A phenylalanine juts from a helix beside an exposed strand edge on our target, the putative alkaline shock family protein YloU from Anaerolineaceae. A 79-residue minibinder is modelled against this site. All structures and outcomes here are computed, not measured.

Target: MDEYADTKGKTTIDPGVLIKIAKLTALSVPGVSKMAPGIHSVDNLVKKNYAQGVRIEVENNTVYADLYLVLKNHVDLFKTGQTVQKKVSRAITEMVGMDVGKINVHIEDIDYSKEETA

Starting binder: MSEEEESEELREVISSAARYLSIPDGPEEDEREVVREALKRAKSQKEILKKYAKTEEEKKLLRRVERLIRAMEEYLASQ

The binder's Leu21 and Ile23 sit on a short strand that pairs with the backbone of target Ile107 and Val105. Binder Ile23, Glu31, Val34 and Tyr75 surround that phenylalanine, Phe78, while the binder's third helix runs along target Glu108 to Tyr112. Every mutation below is in the binder.

Q: Following Ala71Val/Met72Ile, how does the binder compare with the starting design?

A: It is predicted to bind far worse. In the third helix, Val71 meets target Leu77 and Ile110 as alanine did, while Ile72 loses methionine's glancing touch on Leu77. Binder Pro24 also loses its backbone hydrogen bond to target Gln85. Both new side chains are beta-branched and may suit a helix poorly, but neither is tested alone.

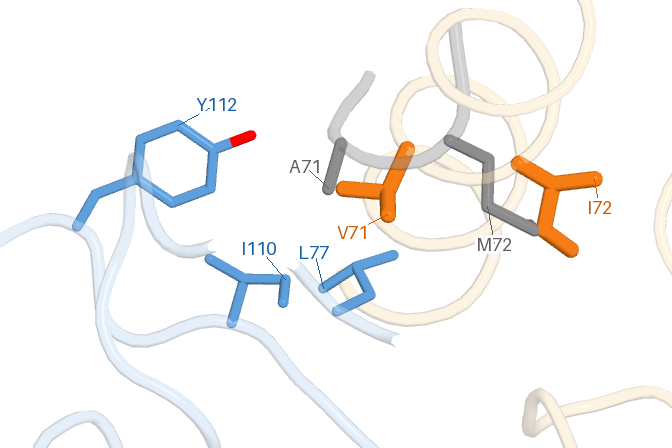
Ala71Val/Met72Ile near target Leu77, Ile110 and Tyr112, with old side chains gray, new ones orange and target residues blue. Here and below, any dashes link polar atoms that lie close in one sampled model; the text follows the consensus of the predictions, so the two can differ.

Q: Is Asp25Leu/Arg67Lys predicted to be the better binder?

A: No, far worse, and it cannot be placed reliably on the target. The binder's loop residue Asp25 hydrogen bonds to the backbone of target Ile103, and Arg67 forms a salt bridge with target Asp109. Lysine keeps the charge, but leucine's side chain cannot hydrogen bond, which may contribute.

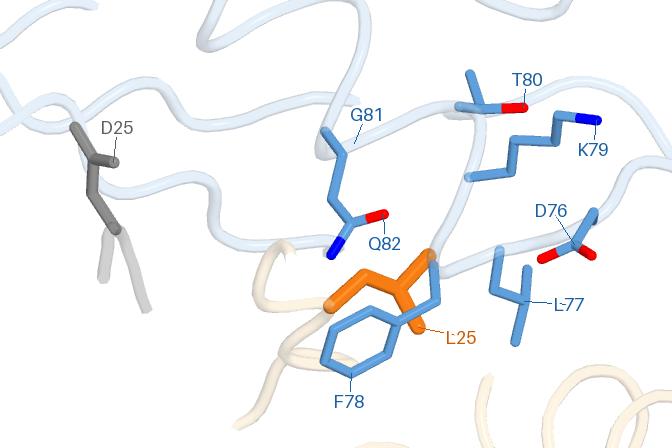
Asp25Leu overlaid on the earlier pose, with target Phe78, Gly81 and Gln82.

Q: Better, worse or tie: which tag fits Leu21Tyr/Ala71Met?

A: Worse, by a large predicted margin, with no convincing bound arrangement. Binder Leu21 and Ala71 both rest against target Leu77, so enlarging them together may overcrowd that hydrophobic patch.

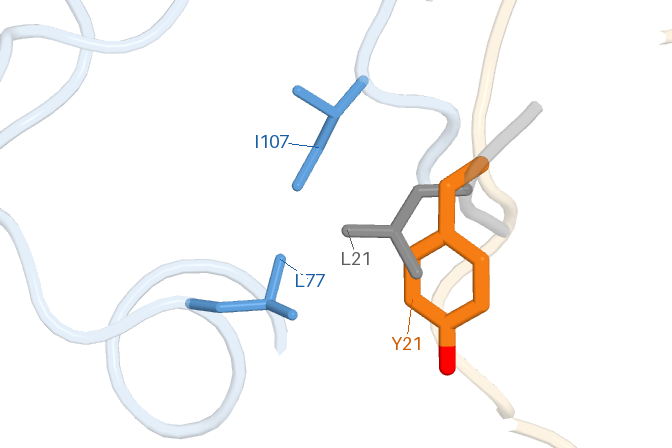
Leu21Tyr beside target Leu77 and Ile107.

Q: Would the Asp25Glu mutant lose its grip?

A: No, its predicted grip stays about the same. Glutamate keeps the hydrogen bond to target Ile103 and the contact with Lys102, apparently enough here despite lost packing against Gln85 and Ile103. Asp25 stays.

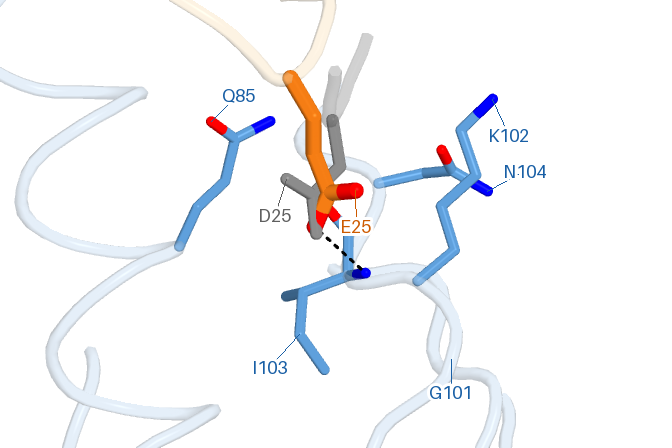
Asp25Glu with target Gln85, Lys102 and Ile103.

Q: How does binding compare after Ile23Met?

A: It is predicted to be worse. Binder Ile23 nestles among target Phe78, Gly81, Val105 and Ile107. Methionine preserves the strand pairing but loses Ile107, suggesting that a branched side chain fills this pocket better.

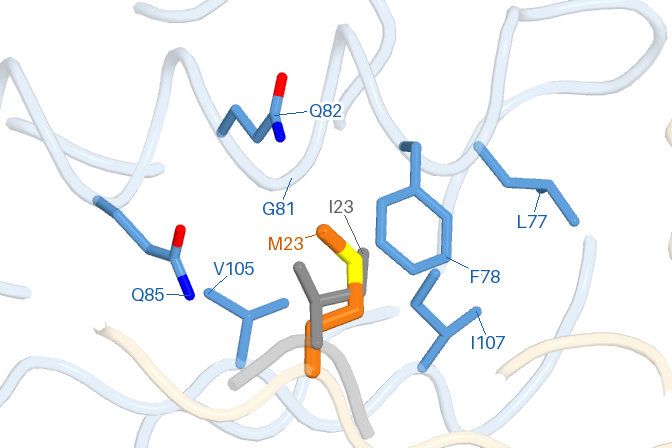
Ile23Met among target Phe78, Gly81, Val105 and Ile107.

Q: Is Ile23Arg/Glu74Val expected to bind better?

A: No, it is predicted to be far worse, and its placement is uncertain. Binder Glu74 only grazes target Asn73 and His74, whereas Ile23 fills a greasy pocket. Burying a charge there is a plausible cost, though the mutations are not separated.

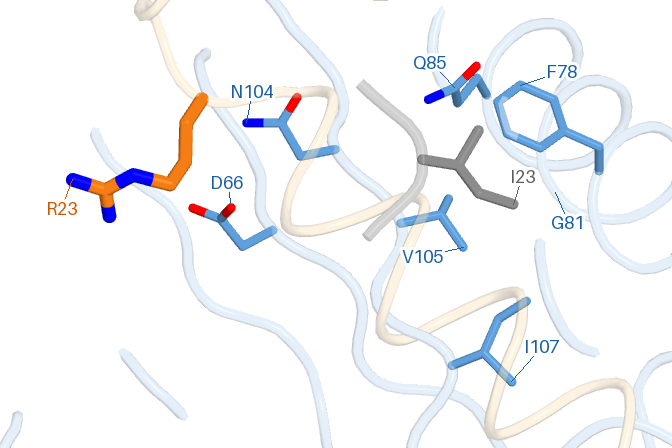
Ile23Arg overlaid on the earlier pose, near target Phe78, Val105 and Ile107.

Q: Is Glu57Ser better, worse or a tie?

A: A predicted tie. Neither side chain makes lasting contact with the target from this spot in the third helix, and Glu57 is retained.

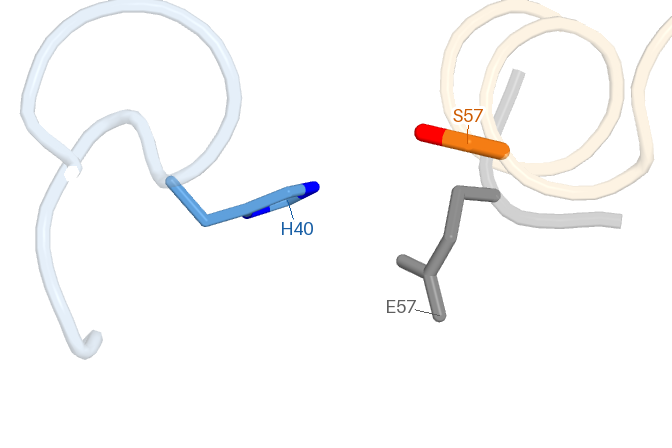
Glu57Ser shown with target His40.

Q: Would Ile23Tyr/Glu31Gln loosen the binder's hold?

A: Yes, its predicted hold weakens greatly, leaving no trustworthy complex. Both original residues touch target Phe78. Tyrosine may be too bulky for the pocket, while the effect of neutralizing Glu31 in the binder's second helix is unknown.

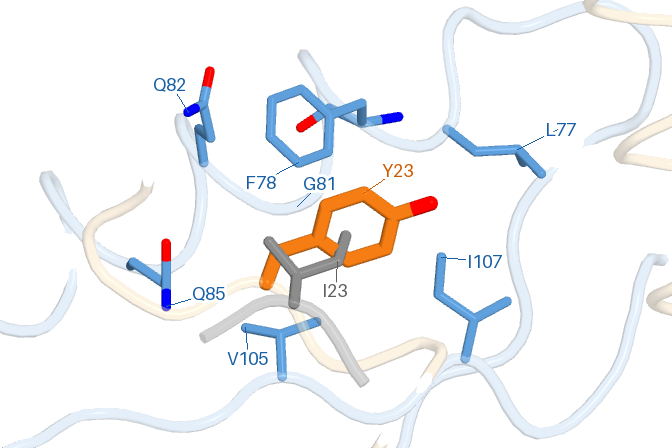
Ile23Tyr with target Phe78, Gly81 and Val105.

Q: How does Ser22His/Ile23Ser compare with the best design so far, still the original?

A: Predicted binding is far worse, with no dependable placement. Binder Ser22 hydrogen bonds to target His106. Histidine might disturb that bond, and a small polar serine at position 23 would probably leave the pocket underfilled.

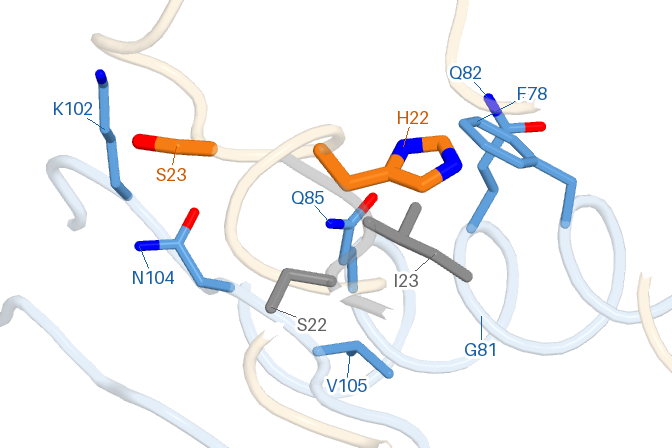
Ser22His/Ile23Ser overlaid on the earlier pose, near target Phe78, Asn104 and Val105.

Q: Is Arg64Lys/Arg67Asn predicted to be the better binder?

A: Yes, and both mutations carry forward. In the third helix, Lys64 keeps the salt bridge to target Glu108 but drops arginine's hydrogen bond to its backbone. Asn67 trades a salt bridge with target Asp109 for hydrogen bonds to Asp109 and the Ile110 backbone, still touching Tyr112. Binder Tyr20 also gains contacts with target Tyr68, His106 and Ile107. The shorter side chains may seat the helix more comfortably, though neither can take the credit alone.

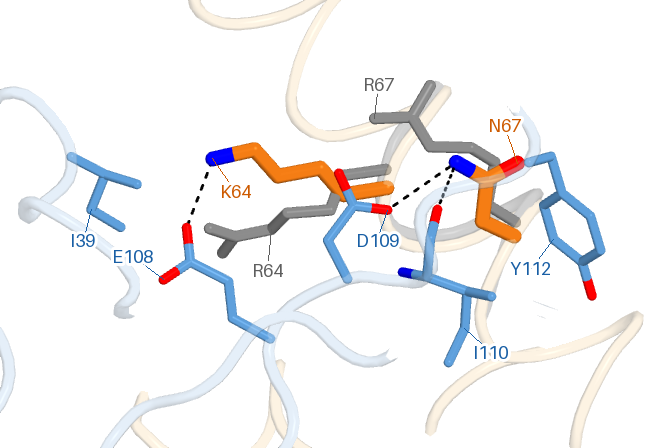
Arg64Lys/Arg67Asn along target Glu108, Asp109, Ile110 and Tyr112.

Q: Against this new best design, is Leu21Phe/Ser22Asn better, worse or a tie?

A: Worse, by prediction. Phe21 keeps leucine's contacts with target Leu77 and Ile107 and adds Phe78. Asn22 retains the hydrogen bond to target His106 and also leans against it. These contacts do not explain the decline.

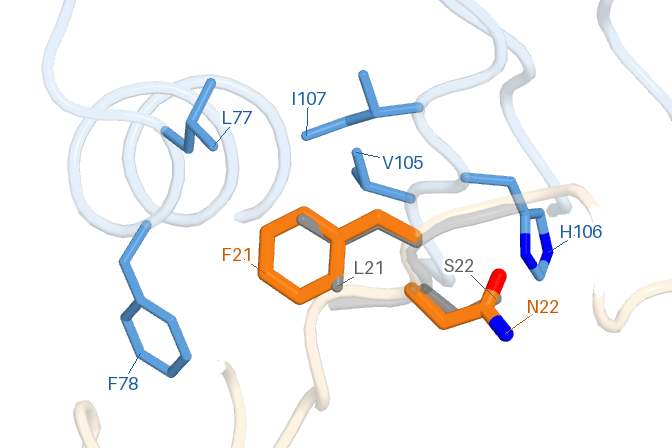
Leu21Phe/Ser22Asn with target Leu77, Phe78, His106 and Ile107.

Q: Would Ile23Met cost any grip with Lys64 and Asn67 in place?

A: Yes, the predicted grip loosens. Methionine again misses target Ile107, and binder Pro24 again loses its hydrogen bond to target Gln85. Hydrophobicity alone seems insufficient here.

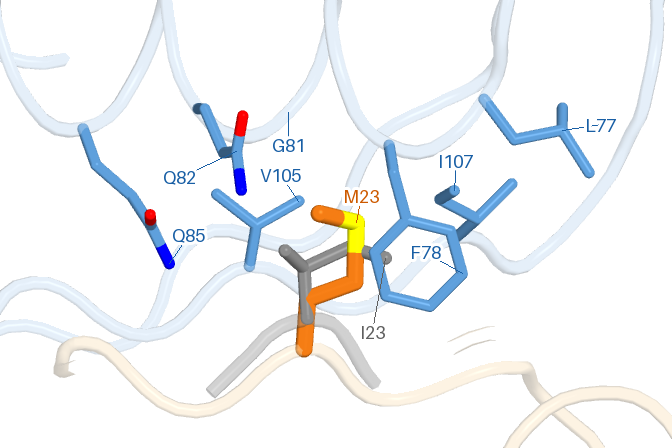
Ile23Met beside target Phe78, Gln85 and Ile107.

Q: Following Leu61Ile, how does the binder compare with the best design so far?

A: It is predicted to bind comparably. Neither isomer engages the target steadily from this third-helix position, and Leu61 stays.

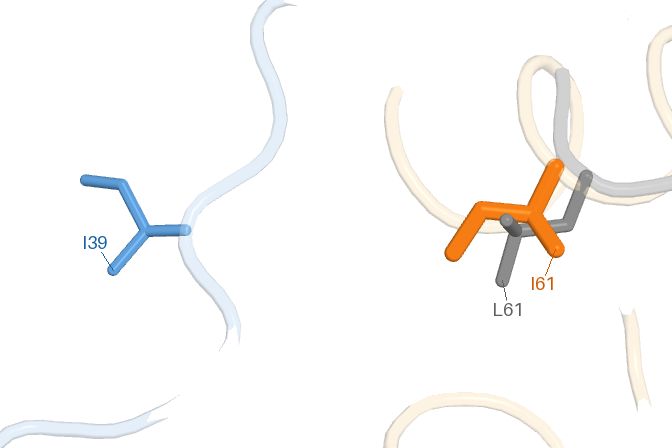
Leu61Ile shown with target Ile39.

Q: Is the Ile23Gln mutant predicted to bind better?

A: No, far worse, without a reliable bound structure. This mutation isolates position 23. Glutamine is close to methionine in size, so the larger drop probably reflects a polar amide facing target Phe78, Val105 and Ile107.

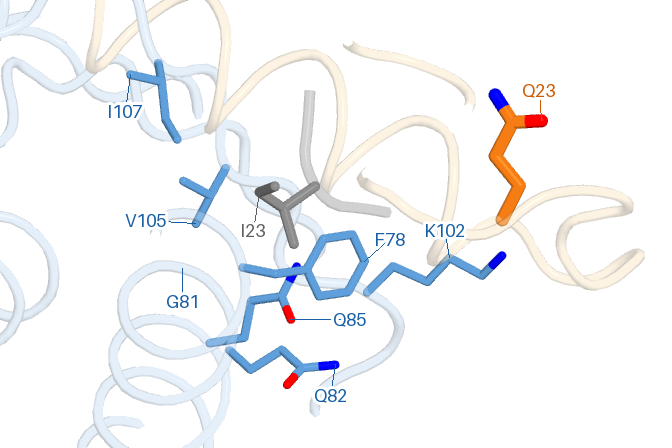
Ile23Gln overlaid on the earlier pose, among target Phe78, Val105 and Ile107.

Q: Which tag goes on Ile23His/Lys64His: better, worse or tie?

A: Far worse in the prediction, with its position on the target unresolved. His23 would bring a polar ring into the hydrophobic pocket, and the mostly neutral His64 would likely give up the salt bridge to target Glu108. Either could matter.

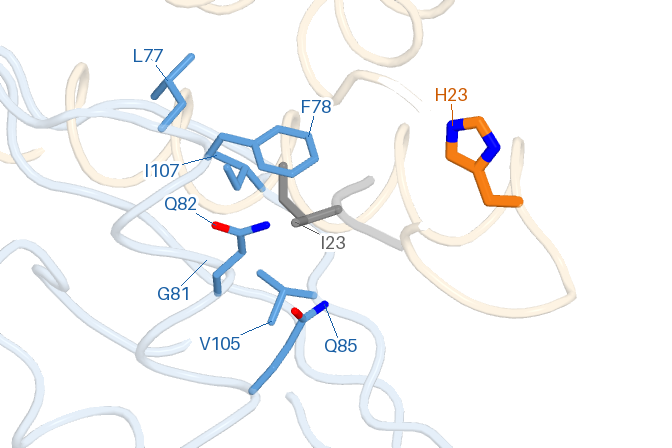
Ile23His overlaid on the earlier pose, with target Phe78, Gly81 and Val105.

Q: Would the Ala17His mutant lose grip on the target?

A: No, its predicted grip tightens, and His17 is kept. Alanine in this binder loop has no consistent partner. Histidine reaches target Ile39, Tyr68 and His106 and hydrogen bonds to Tyr68. Its polar ring appears to suit this partly aromatic patch, extending the interface.

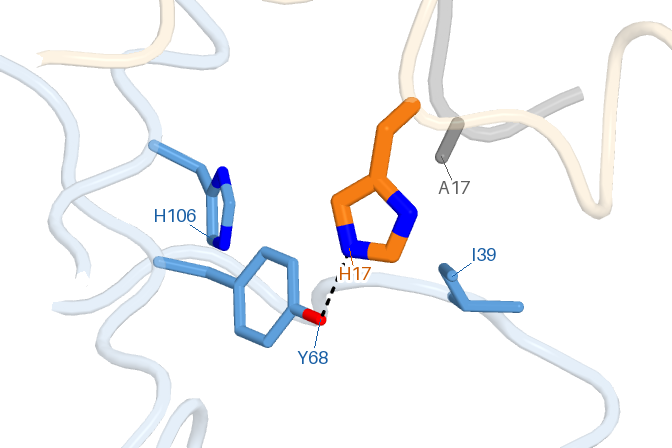
Ala17His with target Ile39, Tyr68 and His106.

Q: How does Asp25Glu compare when added to the His17 design?

A: It is predicted to bind worse, so Asp25 stays. Glutamate still hydrogen bonds to target Ile103 but no longer packs against it. Farther away, binder His17 loses target Ile39 and Tyr68. The longer side chain may shift the binder enough to undo those contacts, which could explain why a mutation that tied earlier now hurts.

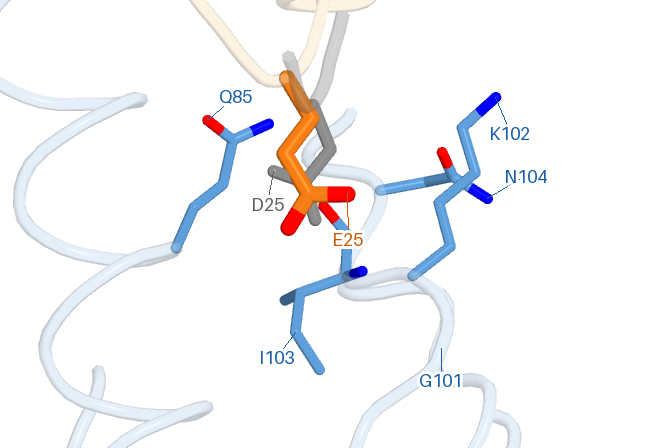
Asp25Glu near target Gln85, Lys102 and Ile103.

The best design overall is Ala17His/Arg64Lys/Arg67Asn. It is predicted to bind better than the start, with a confidently modelled interface.

Final binder: MSEEEESEELREVISSHARYLSIPDGPEEDEREVVREALKRAKSQKEILKKYAKTEEEKKLLRKVENLIRAMEEYLASQ

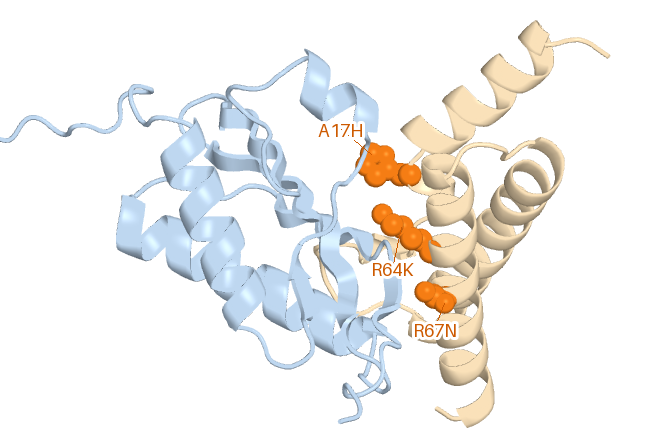
The final complex, with the target pale blue, the binder pale orange and the Ala17His/Arg64Lys/Arg67Asn side chains as orange spheres.

For this target, the predictions favor a binder strand paired with target Val105 and Ile107, carrying Leu21, Ser22 and especially a branched, hydrophobic Ile23 beside target Phe78. In the flanking loops, they favor His17 against target Tyr68 and the short Asp25 at the backbone of target Ile103. On the third helix, they favor Lys64 together with Asn67 facing target Glu108 and Asp109, with a small Ala71 retained against target Leu77 and Ile110.

The clearest thing to avoid is replacing binder Ile23: methionine lowers predicted binding, and glutamine lowers it greatly. Mutants with larger side chains at binder positions 21 or 71 are also disfavored, though each carries a second mutation. The swaps at binder positions 57 and 61, outside the interface, make little predicted difference.